# Side-chain swaps in a nanobody against a LysR-family regulator

A tyrosine on a helix, with an arginine next to it, is the landmark of this site on a LysR-family transcriptional regulator from Gammaproteobacteria. The binder is a nanobody. All structures, and every gain or loss in binding, are computed predictions that no measurement has confirmed.

Target: MDKLQDMRMFVAIVDNLSLVGAANQLGLSAATVTTRLKAIEQRYGVKLLQRTTRHISLTDSGAEYYRQCQQILEQVAELENVLTHQSDDVRGTIKISAPKDVAKQILLPLLSEFCTLYPNVTPQLNFHDHLFNVTERVWI

Starting nanobody: QVQLQESGGGLVQAGGSLRLSCAASGSIFGILDMGWYRQAPGKQREFVAISTRKNNVYAGSVKGRFTISRDNAKNTVYLQMNSLEPEDTAVYYCNVGVSRSDYWGQGTQVTVSA

Folding the sequences together gives this model.
Amino acid sequence: MDKLQDMRMFVAIVDNLSLVGAANQLGLSAATVTTRLKAIEQRYGVKLLQRTTRHISLTDSGAEYYRQCQQILEQVAELENVLTHQSDDVRGTIKISAPKDVAKQILLPLLSEFCTLYPNVTPQLNFHDHLFNVTERVWI
Amino acid sequence: QVQLQESGGGLVQAGGSLRLSCAASGSIFGILDMGWYRQAPGKQREFVAISTRKNNVYAGSVKGRFTISRDNAKNTVYLQMNSLEPEDTAVYYCNVGVSRSDYWGQGTQVTVSA
């Protein structure tokens, strides 16, 4: 699943503040990490990082993608823990809360592929247009 | 359920400093990231800074001027804002992420006069 590996790579870039650091963590070349980051950005028509000569910063899209990747990857890890500790079919609930544009372009194709592989997994989706001023979200 | 209490906003002259605070309480188990966003009138919300479990990451427009810090014992995130410019004027929102939900504060106004 190329999109999950892309998400792991991006989280590693942000967590290390370094493309080389992410490459080392993942056992990839720095050239591979750079190429795949550009491919993600080109596919979705967004910039995720701003790179100056010495620093990595996040764009608005990059910060949102990072947050969503972290939440998705954590929930995938939890589902995999269920598999390790049970002999039954994969099942459970994956909860996603994201802005509608990010959800449509990035998250829905990933979820569609995942749910095809794991038909007993139930997604709970909360898509929103703008910044919320309340502490709770509405689930869909 | 997480409650967020923001404080520290206000009016400051250009070149001045402010420190924002956001304390999280309630069902705080499993907090992943704490961060700050801002929204100027008539503009979309924009990212300012995030304190992850491993690092602090900034928007390019604030790097070098703003510093995020986090006190995990108090579940509180801070934003030290130095060298403020009129373009920094916005409502600043605290954001807290857990594995299955995001929580947002009500916002605190920061106004930077020329």

Numbering runs sequentially along each chain, not by an antibody scheme. Each variant is made from the best design so far, called the reference, and compared with it.

## I31L/S99G

Q: Binder I31 in CDR1 has no lasting target contact, while S99 in CDR3 rests on target E74 and hydrogen-bonds through its backbone to target Q75. What do leucine and glycine do?

A: The variant underperforms badly in silico, with no reliable binding mode. Glycine may loosen the loop, but the two swaps cannot be separated.

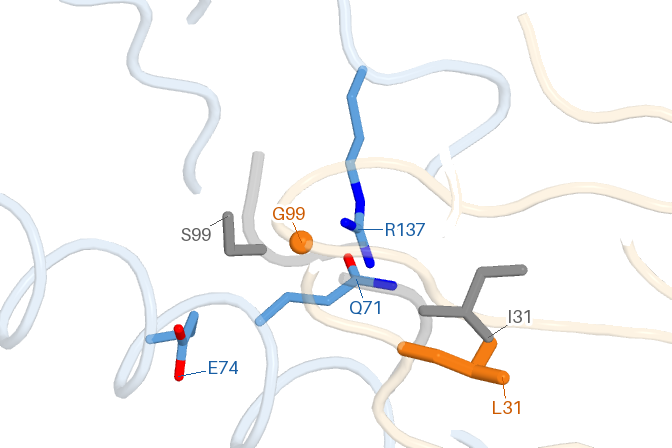
I31L/S99G is shown with target Q71, E74 and R137, with old side chains gray, new ones orange and target residues blue. In every panel, a dashed line is a polar contact in that particular model; a bond that most other predictions lack is treated as absent in the text.

## R100Y

Q: Binder R100 in CDR3 lies against target Q75 and K95. How does tyrosine compare?

A: Predicted binding is far weaker, and the nanobody's placement becomes uncertain. The lost positive charge may matter, since target E78 is nearby.

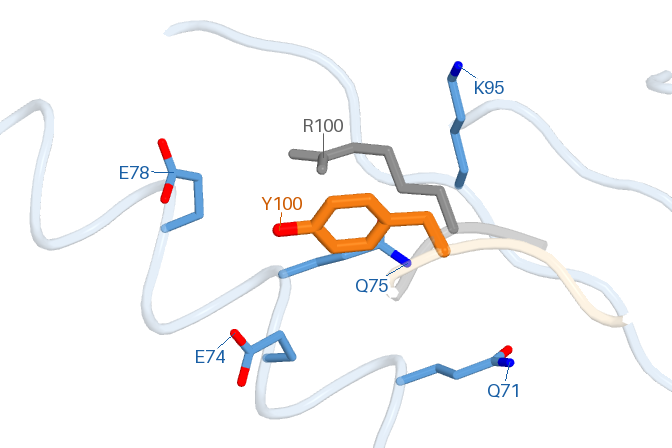
R100Y is overlaid on the reference pose near target Q75, E78 and K95.

## T52I

Q: Binder T52 in CDR2 touches the landmark tyrosine, target Y66. What happens with isoleucine?

A: The swap is predicted to destabilize the complex severely, leaving no trustworthy structure. This spot probably suits a small, polar side chain.

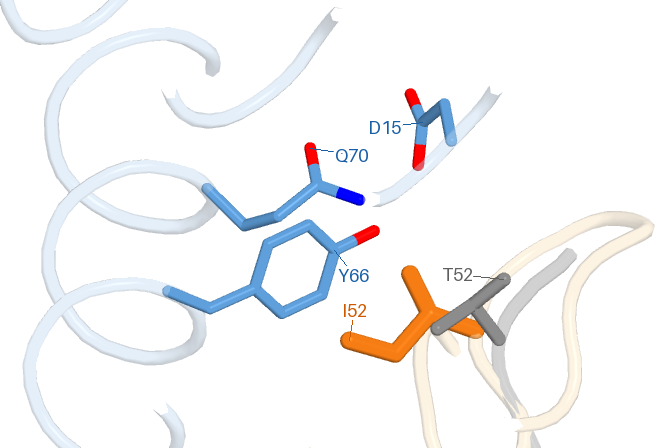
T52I is overlaid on the reference pose near target D15, Y66 and Q70.

## R100S

Q: What if binder R100, which leans on target Q75 and K95, shrinks to serine?

A: It underperforms heavily in silico and finds no clear position. With both a large and a small neutral replacement faring poorly, arginine's charge and reach look important.

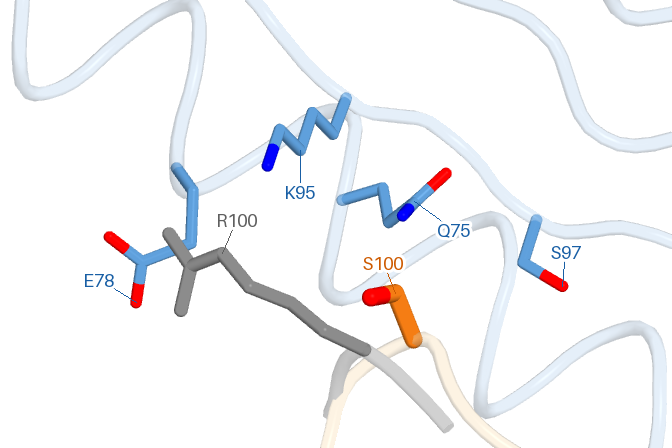
R100S is shown with target Q75, E78, K95 and S97.

## V57A/V98R

Q: Binder V57 in CDR2 contacts target L17 and L58, and the backbone of binder V98 in CDR3 hydrogen-bonds to target Q71. What follows from replacing both valines?

A: This variant is predicted to bind more tightly and becomes the reference. Binder A57 touches only target L58, and binder R98 keeps the backbone bond. Neither gains a contact, so the cause is unclear and neither swap can take the credit.

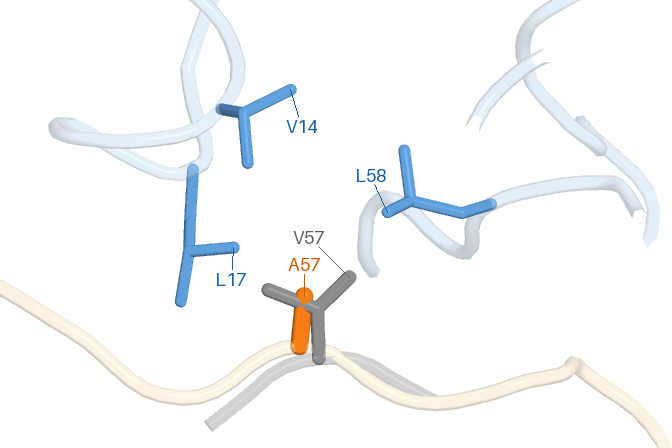
V57A is shown with target V14, L17 and L58.

## Y58P

Q: Binder Y58 in CDR2 shares a backbone-to-backbone hydrogen bond with L58 on a target strand. What does proline do here?

A: Much weaker binding is predicted, with no dependable arrangement. Proline lacks an amide hydrogen and restricts the backbone, so it probably disrupts the strand pairing.

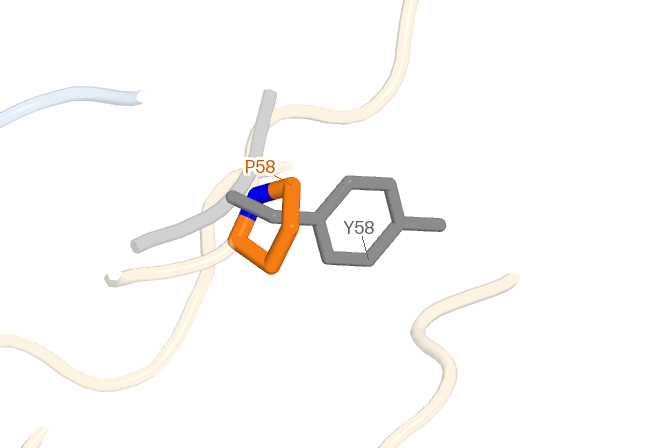
Y58P is shown with no target residue near enough to draw.

## S99L

Q: In this reference, binder S99 touches target E74 and hydrogen-bonds to target Q75 and E78. How does leucine fare?

A: It underperforms by a wide margin in silico, and the complex is poorly defined. Leucine's side chain cannot hydrogen-bond and is probably ill suited to sitting beside two glutamates.

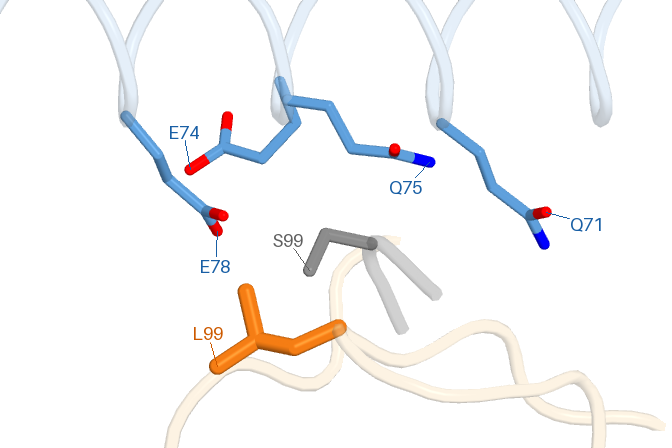
S99L is overlaid on the reference pose near target E74, Q75 and E78.

## L32F/T52N

Q: Binder L32 in CDR1 nestles against target Q70, Q71 and E74, while binder T52 meets target Y66. What comes of phenylalanine and asparagine?

A: Together they are predicted to destabilize the complex greatly, and no credible pose emerges. The ring may crowd the helix, or asparagine may fit less well than threonine.

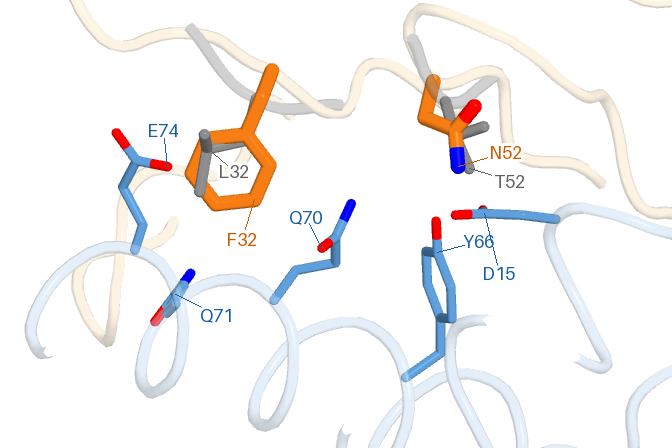
L32F/T52N is overlaid on the reference pose near target D15, Y66, Q70, Q71 and E74.

## I50F/S99N

Q: Binder I50 in CDR2 sits on target Y66, and binder S99 engages target E74, Q75 and E78. What if both grow?

A: The variant is predicted to bind far more weakly and cannot be placed reliably. Crowding at target Y66 is plausible, though either swap could be responsible.

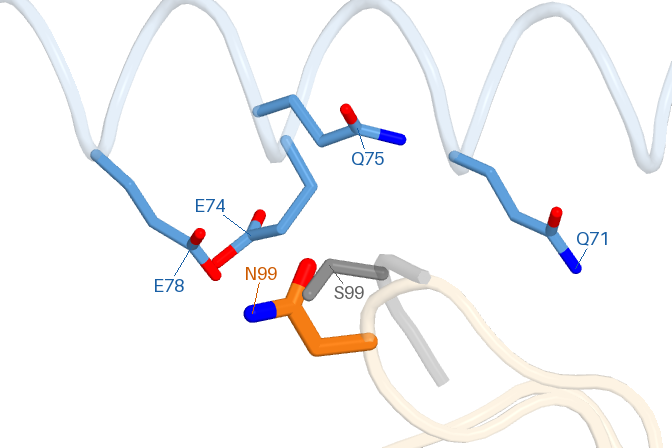
S99N is overlaid on the reference pose near target E74, Q75 and E78.

## S101G

Q: Binder S101 in CDR3 now only grazes target Q71. What does removing its side chain do?

A: The variant outperforms the reference in silico and replaces it. Binder G101 also just brushes target Q71, so contacts do not explain the gain. Glycine may let the loop bend more comfortably.

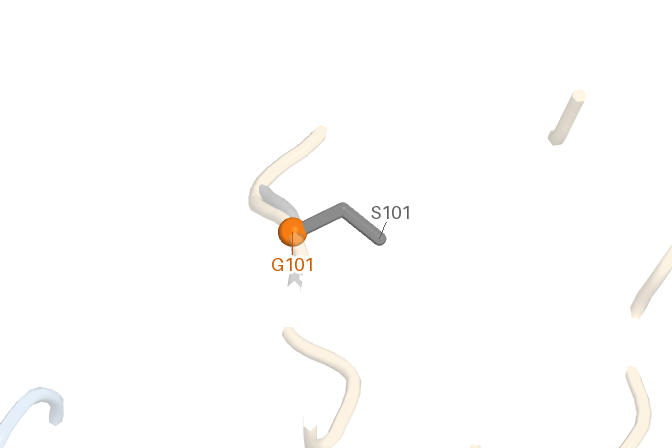
S101G is shown with the old binder overlaid on the new pose and no target residue near enough to draw.

## T52R/S99K

Q: Binder T52 now hydrogen-bonds to target D15 besides touching target Y66, and binder S99 still meets target E74, Q75 and E78. How do two positive side chains fare?

A: Predicted binding is much weaker, with no convincing pose, although both have acidic neighbours. Arginine may be too large for threonine's place, but this pair alone cannot show that.

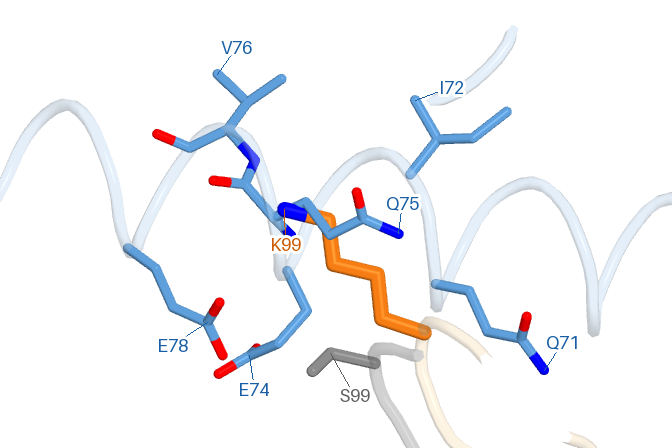
S99K is overlaid on the reference pose near target E74, Q75 and E78.

## D102G

Q: Binder D102 in CDR3 forms a salt bridge with target R67 and a hydrogen bond with target Q71. What does glycine do here?

A: It is predicted to destabilize the complex sharply, and the binding mode becomes uncertain. The likely cause is loss of the carboxylate and its polar contacts.

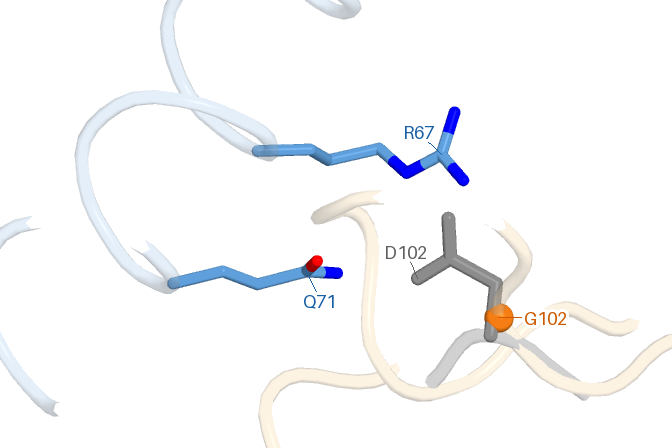
D102G is overlaid on the reference pose near target R67 and Q71.

## R98H/D102T

Q: Binder R98 now hardly reaches target Q71, while binder D102 holds target R67 and Q71. How do histidine and threonine compare?

A: The variant underperforms in silico, less drastically than D102G. Binder T102 and the H98 and G101 backbones hydrogen-bond to target Q71, and binder D33 takes over the salt bridge to target R67. However, binder S99 loses contacts with target E74 and E78, and binder R100 no longer rests on target Q75. The loop probably shifts, through either swap or both.

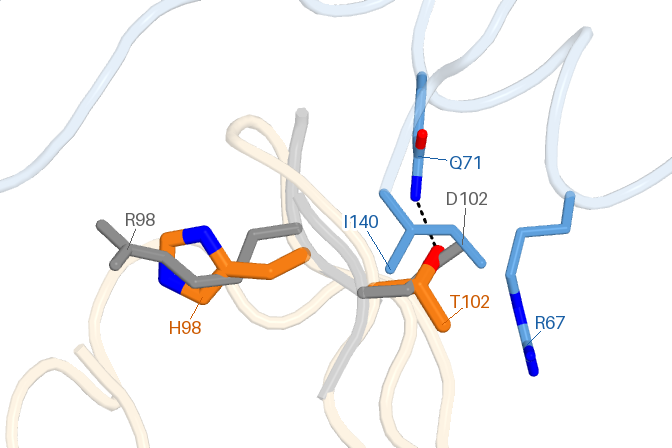
R98H/D102T is shown near target R67, Q71 and I140, with the old binder overlaid on the new pose.

## D33Y

Q: Binder D33 in CDR1 only skims target Y66 and Q70. What happens with tyrosine?

A: The swap is predicted to stabilize the complex and is carried forward. Binder Y33 lies against target Y66, R67 and Q70 and hydrogen-bonds to target Q71. Target R67 gains packing from binder D102 but loses its hydrogen bond to binder N95. The ring probably fills space that aspartate leaves empty along the helix.

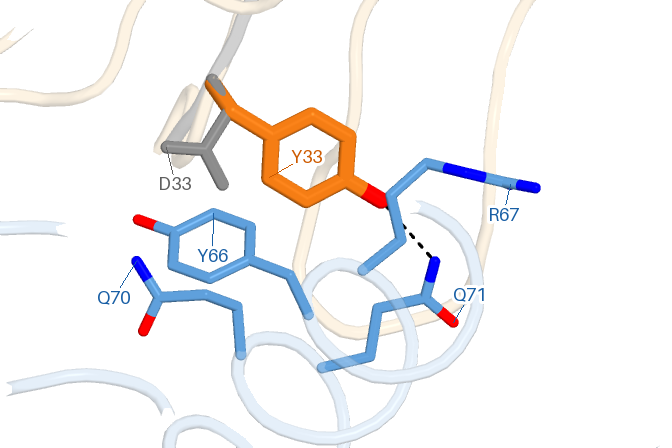
D33Y is shown near target Y66, R67, Q70 and Q71, with the old binder overlaid on the new pose.

## F29I

Q: Binder F29 in CDR1 makes no consistent contact with the target. What is the effect of isoleucine?

A: Predicted binding is essentially unchanged, and the reference stays. Binder I29 also lacks a steady contact, which likely explains the indifference.

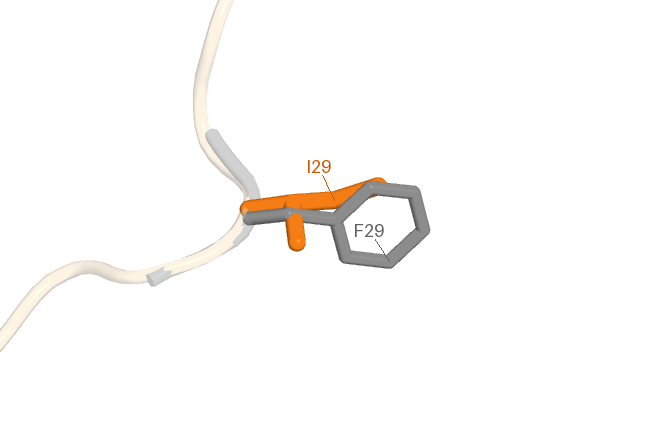
F29I is shown with no target residue near enough to draw.

## S99K

Q: Binder S99 touches target E74 and hydrogen-bonds to target Q75 and E78. What does lysine do on its own?

A: It roughly ties with the reference in silico and is not kept. Binder K99 preserves the contacts with target E74 and Q75 and forms a salt bridge with target E78, apparently an even trade for serine's hydrogen bond. This points to T52R as the trouble in T52R/S99K, although that variant lacks D33Y.

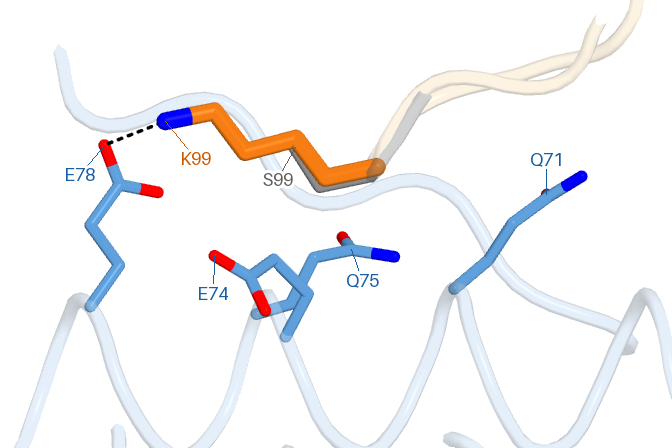
S99K is shown with target Q71, E74, Q75 and E78.

## V57A/V98R/S101G/D33Y

The best design carries these four swaps. It far outperforms the starting nanobody in silico, and its interface is predicted with confidence.

Final nanobody: QVQLQESGGGLVQAGGSLRLSCAASGSIFGILYMGWYRQAPGKQREFVAISTRKNNAYAGSVKGRFTISRDNAKNTVYLQMNSLEPEDTAVYYCNVGRSRGDYWGQGTQVTVSA

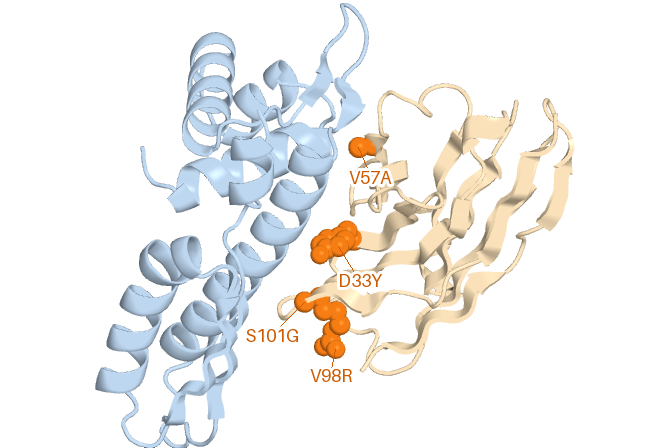
The whole final complex shows the target in pale blue and the binder in pale orange, with changed side chains as orange spheres.

## What this target wants

Along the target helix bearing Y66, R67 and Q71, the predictions favor a binder with tyrosine at 33 to cover the surface and aspartate at 102 to pair with the arginine. Binder L32 and I50 add packing, though neither is tested alone. Binder position 52 appears to need small, polar threonine, which reaches both target Y66 and D15.

Near target E74 and E78, the predictions favor serine or lysine at binder position 99 and arginine at 100, which forms a salt bridge with target E78 in the final model. At the target strand, binder position 58 needs a backbone free to pair, supported by binder F47 against target L58. Binder G101 is favored, as are A57 and R98 taken together.

The predictions argue against proline at binder position 58, more bulk at 52, leucine at 99, and removing the charge at 100 or 102.